# Reading a nanobody interface, one swap at a time

The target is a dinitrogenase iron-molybdenum cofactor biosynthesis protein from Thermodesulfobacteriota, or possibly one domain of it: MTRKTIAVPSMHPGGLDAMRAGHFGHCDVFTLVSVENNEIKDITIVENPPHTQGGCIGPVNTLYSNGAHALIVGGIGMRPLMGFRQYGIDVYYGPQGETVREVVDLLLRGELELIGDHQVCGGGGRMM

The starting binder is a nanobody (VHH): EVQLVESGGGLVQPGGSLRLSCAASGRTSSITEMGWFRQAPGQEREFVALILWPIGFTDYSDSAKGRFTISRDNAKNTVYLQMNSLKPEDTGVYFCAAVLLGKSIYSYWGQGTQVTVSS

The two are predicted to dock like this:
Amino acid sequence: MTRKTIAVPSMHPGGLDAMRAGHFGHCDVFTLVSVENNEIKDITIVENPPHTQGGCIGPVNTLYSNGAHALIVGGIGMRPLMGFRQYGIDVYYGPQGETVREVVDLLLRGELELIGDHQVCGGGGRMM
Amino acid sequence: EVQLVESGGGLVQPGGSLRLSCAASGRTSSITEMGWFRQAPGQEREFVALILWPIGFTDYSDSAKGRFTISRDNAKNTVYLQMNSLKPEDTGVYFCAAVLLGKSIYSYWGQGTQVTVSS
């Protein structure tokens, strides 16, 4: 069937038991969770490279280049969101206080919703 | 396996314009991002502009915003840097660089092209 890679911005060191980072662009690492048949199959940790400039779209390329199909965030700006949408990478809103495993399980059960335009940072306030 | 060749540098008066080109060859289908950097003598290399290759989104350093434009020609595997309103502070060697699929850093660099802005 279909294998999908779900990216979760994470606190160091990443992994299923790591706490999620609150904002897409300000995480230590990305935990890339490979799922197949609604089951977690594999985990990859990708470093979020140091930013030498204040740009927010570099991490969009990081996730695209590493094969992400979906992203679960607590907050994201409009420009990165537009980049993910153009790449066909679905962006879901995940509740705060969850580990990577917990929020991925919520997604797999169909309990998370795609982020809407009115939920982004910088346009009408920060999403939590 | 990717080669990058810059061209278009030269000597220009303050306020002038130059267009830099970076032609990519080799395994170019793996390129996901292209960027321009510059280095003045005695200085660290600094970011100027980037473009996300498949979707065309761009970003710029503060010094480049409003004066420089990065663009691409997919058919030629070429990225451009249009530089307007050039200042002596823009003098340096301009490098093109690429990020490949599966990577997070610029792994391939061109040889550089000299830009000199002189009164």

The site spans target strand residues Val46 and Glu47, loop residues between Pro49 and Cys56, and helical residues between Thr52 and Asn66 and between Arg79 and Tyr87. Numbering is sequential along each chain, without an antibody scheme.

All structures and binding effects here come from computation, and none is measured. Each candidate is compared with the parent, the best design so far. The first parent is the starting binder, which has no reliable placement on the target.

## Across the three CDRs

How should p.Ser104Met, in CDR3, rank against the parent in binding the target?

Prediction: Below the parent. A small hydroxyl side chain gives way to a long, nonpolar one. Neither design docks convincingly, so contacts cannot explain the drop, and Ser104 stays.

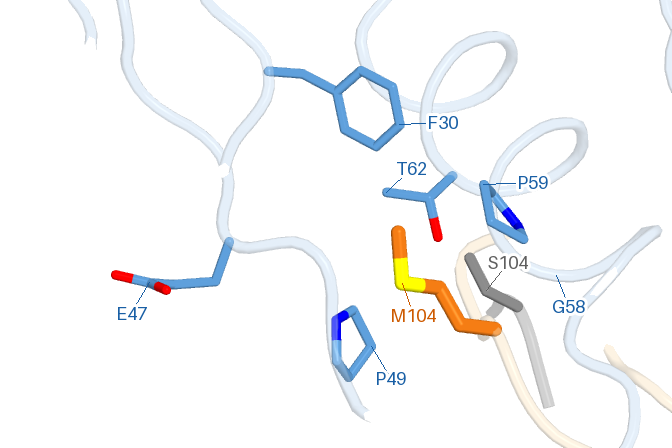
The p.Ser104Met swap near target Glu47, Pro49 and Thr62, with the old binder laid onto the new pose, the old side chain gray, the new one orange and target residues blue. Each close-up shows one of several predicted models, with close polar atoms joined by dashes; the text goes by what most predictions agree on, which may be fewer bonds.

Suppose p.Thr32Ser is introduced into CDR1. What happens to binding?

Prediction: It probably weakens. Serine keeps the hydroxyl but lacks threonine's methyl group. With both placements uncertain, the loss cannot be traced to a target residue. Thr32 is retained.

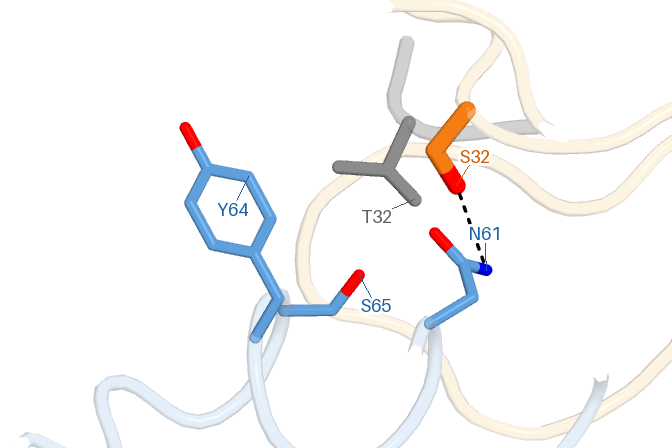
The p.Thr32Ser swap with target Asn61, Tyr64 and Ser65.

How does binding shift if the binder takes on p.Ser104Glu?

Prediction: It likely weakens. This swap adds length and negative charge to CDR3, and the pose remains unresolved. Both longer side chains fare worse than serine, which stays, but there is no dependable structure to say why.

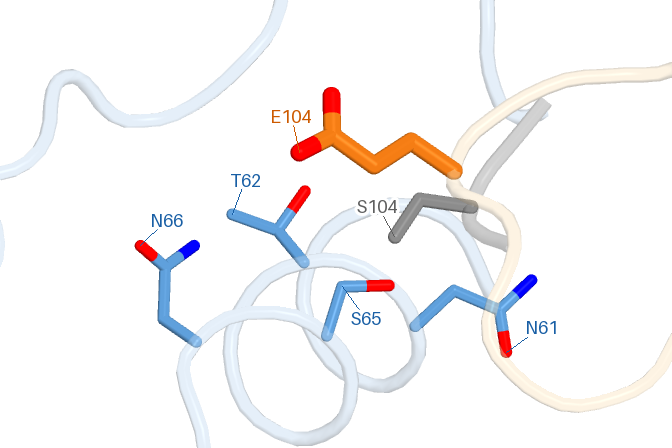
The p.Ser104Glu swap near target Asn61, Thr62, Ser65 and Asn66, with the old binder laid onto the new pose.

Where should p.Ile55Val, in CDR2, rank relative to the parent?

Prediction: Below it. Valine preserves the branching of isoleucine with one carbon fewer. Again, neither model offers trustworthy contacts, and the starting binder remains the parent.

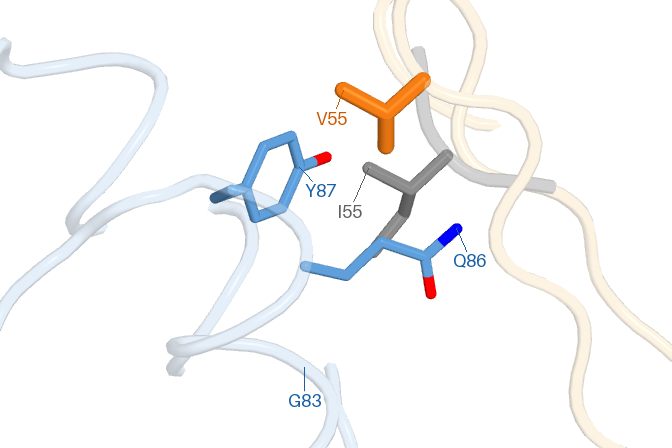
The p.Ile55Val swap with target Gly83, Gln86 and Tyr87.

## Position 33 of CDR1

Suppose the binder receives p.Glu33Met. What happens to its binding?

Prediction: It likely improves by a wide margin. The binder now has a well-defined pose, with Met33 resting against target Asn61. A plausible reason is that methionine is flexible and uncharged, so it can cover this surface without the cost of shielding a carboxylate from water. This candidate becomes the parent.

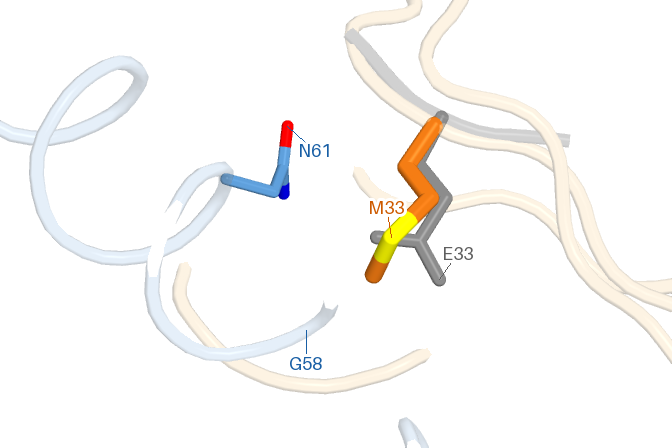
The p.Glu33Met swap with target Gly58 and Asn61.

How does binding shift with p.Met33Tyr?

Prediction: It likely weakens sharply. Methionine lies against target Asn61, whereas the tyrosine candidate has no credible placement. Both side chains are uncharged, so shape probably matters too: a broad, rigid ring may not fit where a slender chain does. Met33 stays.

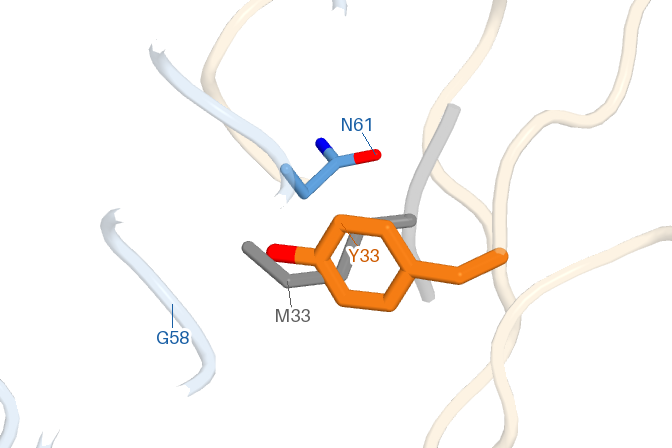
The p.Met33Tyr swap with target Gly58 and Asn61.

## CDR3, from the target's strand to its helix

How should p.Ser104Thr rank against the parent?

Prediction: Level with it. In the parent's pose, binder Ser104 hydrogen-bonds to target Asn66. Threonine instead leans on target Val46, and the exchange of a polar contact for a nonpolar one appears to break even. Serine is kept.

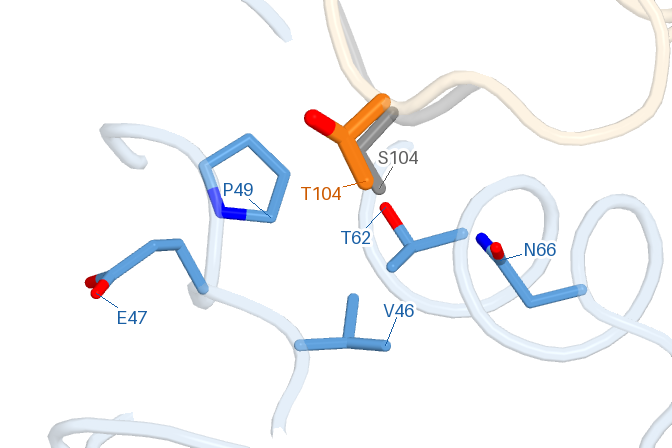
The p.Ser104Thr swap with target Val46, Glu47, Pro49, Thr62 and Asn66.

Suppose p.Ile105Phe is introduced. What happens to binding?

Prediction: It likely improves. Binder Ile105 only grazes target Gln53, while phenylalanine settles against target Glu47 and Pro49. Neighbouring binder Ser104 also gains contact with Pro49. Aromatic faces pair well with proline rings, which may explain the benefit. This candidate is the new parent.

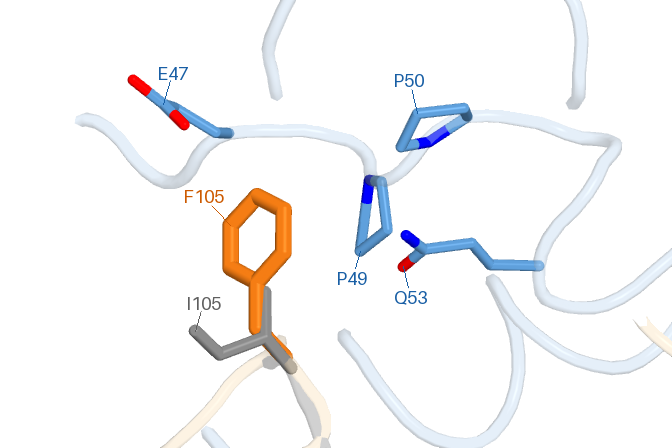
The p.Ile105Phe swap with target Glu47, Pro49, Pro50 and Gln53.

What shift in binding follows from p.Leu101Trp?

Prediction: It likely weakens. Binder Leu101 sits against target Ser65, and tryptophan extends that contact to Tyr64 and Gly67. Meanwhile, in CDR2, the backbone of binder Trp53 gains a hydrogen bond to target Tyr87, but binder Pro54 loses its packing against that ring. The larger side chain may disturb the fit nearby, so a wider footprint need not help. Leu101 stays.

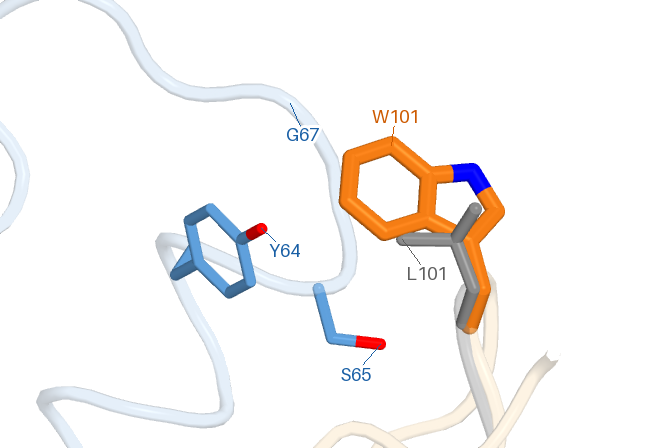
The p.Leu101Trp swap with target Tyr64, Ser65 and Gly67.

## CDR1, CDR2 and the target's helices

How should p.Thr32Phe rank against the parent?

Prediction: Far below it. Binder Thr32 hydrogen-bonds to target Asn61 and nestles against Tyr64 and Ser65. With phenylalanine, the pose becomes unreliable. The ring cannot supply that bond and is probably too bulky. Since serine also fares worse, in the starting binder, threonine's hydroxyl and compact branched shape may both matter. Thr32 stays.

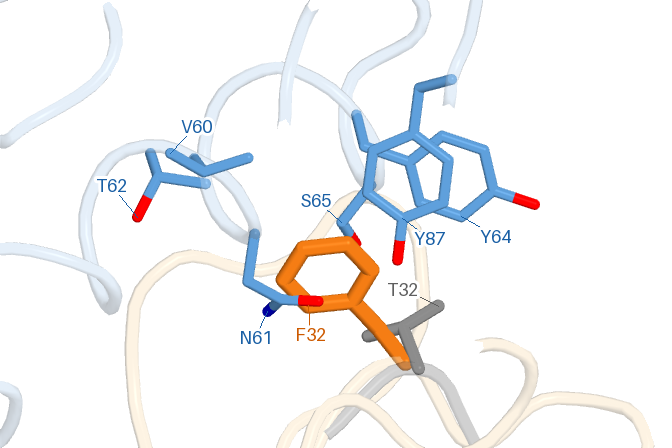
The p.Thr32Phe swap near target Asn61, Tyr64 and Ser65, with the candidate laid onto the parent's pose.

Suppose p.Ile55Val is introduced into the current parent. What happens to binding?

Prediction: It probably weakens greatly. Binder Ile55 spans target Gly83, Gln86 and Tyr87, but valine no longer reaches Gly83. Glycine leaves a helix surface open, and isoleucine's extra carbon plausibly fills that space.

The effects spread. Binder Thr32, Phe47 and Leu52 lose their packing on target Tyr64, Gln53 and Val60, respectively. Binder Phe57 picks up target Ile57 and Arg79, and binder Ser104 bonds to the backbone of target Glu47, but these gains evidently do not compensate. Ile55 is retained.

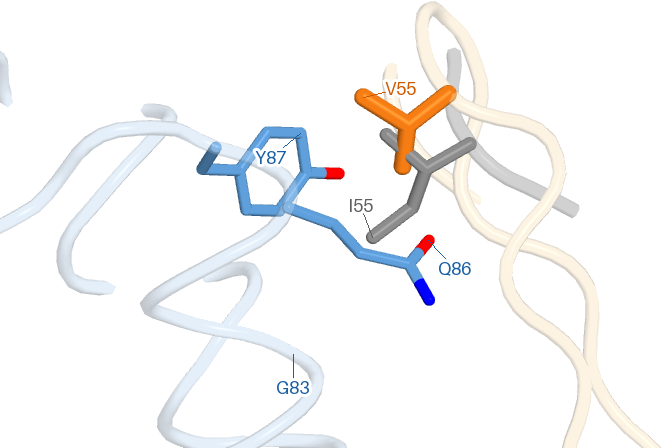
The p.Ile55Val swap with target Gly83, Gln86 and Tyr87.

How does binding shift if CDR2 takes on p.Phe57Met?

Prediction: It probably strengthens. Binder Phe57 lies against target Met82, Gly83 and Gln86, whereas methionine contacts target Ile57 and Arg79. Its flexible chain may fit better along the isoleucine and the nonpolar stem of the arginine than a rigid ring can. This candidate becomes the parent.

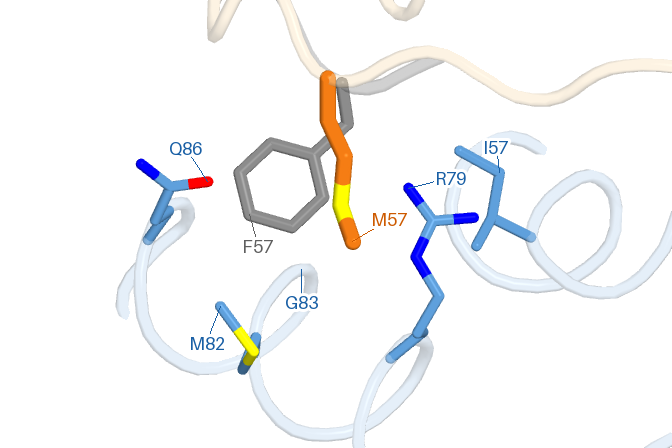
The p.Phe57Met swap with target Ile57, Arg79, Met82, Gly83 and Gln86.

Where should the reversal p.Met33Glu rank relative to the parent?

Prediction: Below it. Glutamate keeps methionine's packing on target Asn61 and adds a hydrogen bond to it. However, binder Ile55 loses contact with target Gly83, and binder Tyr106 loses its bond to the backbone of target Gln53. The new bond probably fails to repay those losses and the cost of partly burying a charge. Met33 stays.

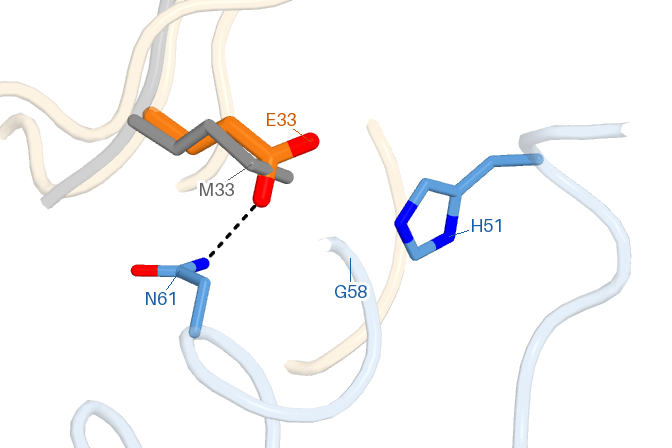
The p.Met33Glu swap with target His51, Gly58 and Asn61.

## The base of CDR3

Suppose p.Val99Ile is introduced. What happens to binding?

Prediction: Probably little change. Both side chains just brush target Asn61. Binder Met33 gains contact with target Gly58, while binder Phe47 and Ser104 lose their packing on target Gln53 and Pro49, respectively. These rearrangements seem to cancel, and Val99 is kept.

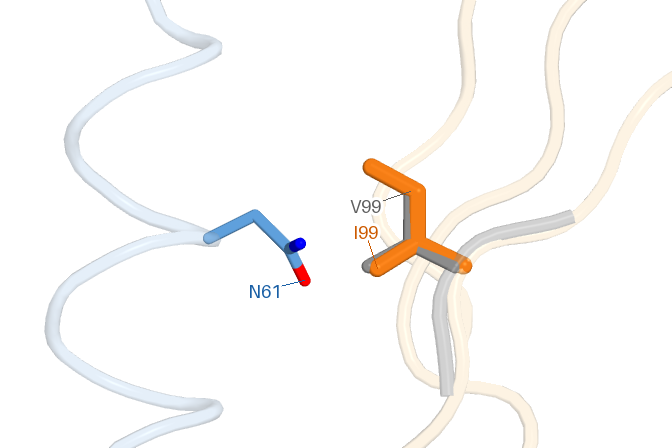
The p.Val99Ile swap with target Asn61.

How does binding shift with p.Val99Leu?

Prediction: It likely weakens. Like valine, leucine only skims target Asn61, and it brushes Ser65 as well. Binder Met57 gains target Gly83, but binder Ile55 loses it. Binder Thr32 also stops packing against target Ser65, and binder Ser104 loses its bond to target Asn66. Valine and isoleucine both branch next to the backbone, which may support the loop in a way leucine does not. Val99 stays.

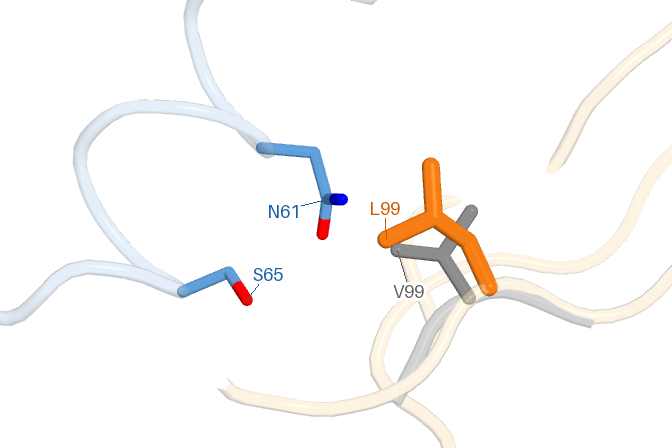
The p.Val99Leu swap with target Asn61 and Ser65.

## The whole interface

The best design carries p.Glu33Met, p.Ile105Phe and p.Phe57Met. It has a confidently modelled interface and is predicted to bind far better than the starting binder.

Its sequence is: EVQLVESGGGLVQPGGSLRLSCAASGRTSSITMMGWFRQAPGQEREFVALILWPIGMTDYSDSAKGRFTISRDNAKNTVYLQMNSLKPEDTGVYFCAAVLLGKSFYSYWGQGTQVTVSS

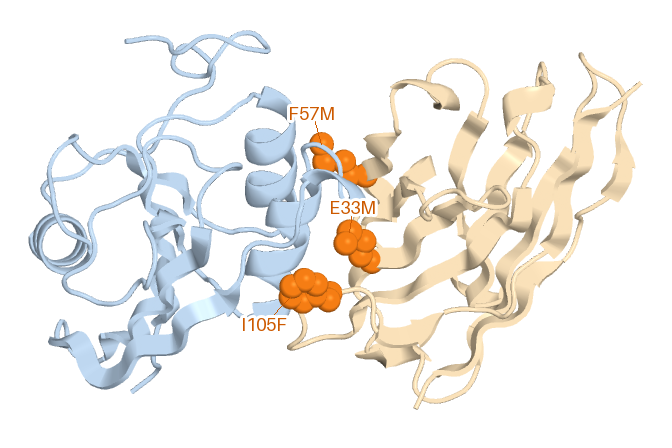
The final complex, with the target pale blue, the binder pale orange and the side chains that differ from the start as orange spheres.

Around target Asn61, the predictions favor a flexible, uncharged methionine at binder position 33 and a compact, hydrogen-bonding threonine at 32. In CDR2, they favor isoleucine at 55 against target Gly83, Gln86 and Tyr87, and methionine at 57 against target Ile57 and Arg79. In CDR3, they favor an aromatic ring at 105 beside target Glu47 and Pro49, serine or threonine at 104, and valine or isoleucine at 99.

Other modelled contacts support these, though their individual worth is untested. Binder Leu50, Leu52 and Pro54 together cover a largely nonpolar surface that includes target Ile57, Val60 and Tyr64. Binder Asp59 forms a salt bridge with target Arg79, and the CDR3 backbone from Leu100 to Lys103 hydrogen-bonds with target Ser65. Binder Phe37, Phe47 and Tyr106 gather around target Gln53.

The predictions argue against aromatic bulk at binder positions 32, 33, 57 and 101, glutamate at 33, trimming 32 or 55, and leucine at 99. Long side chains at 104 also look unhelpful, although that evidence comes from uncertain poses. Overall, they favor side chains that fit the local surface without displacing their neighbours' contacts.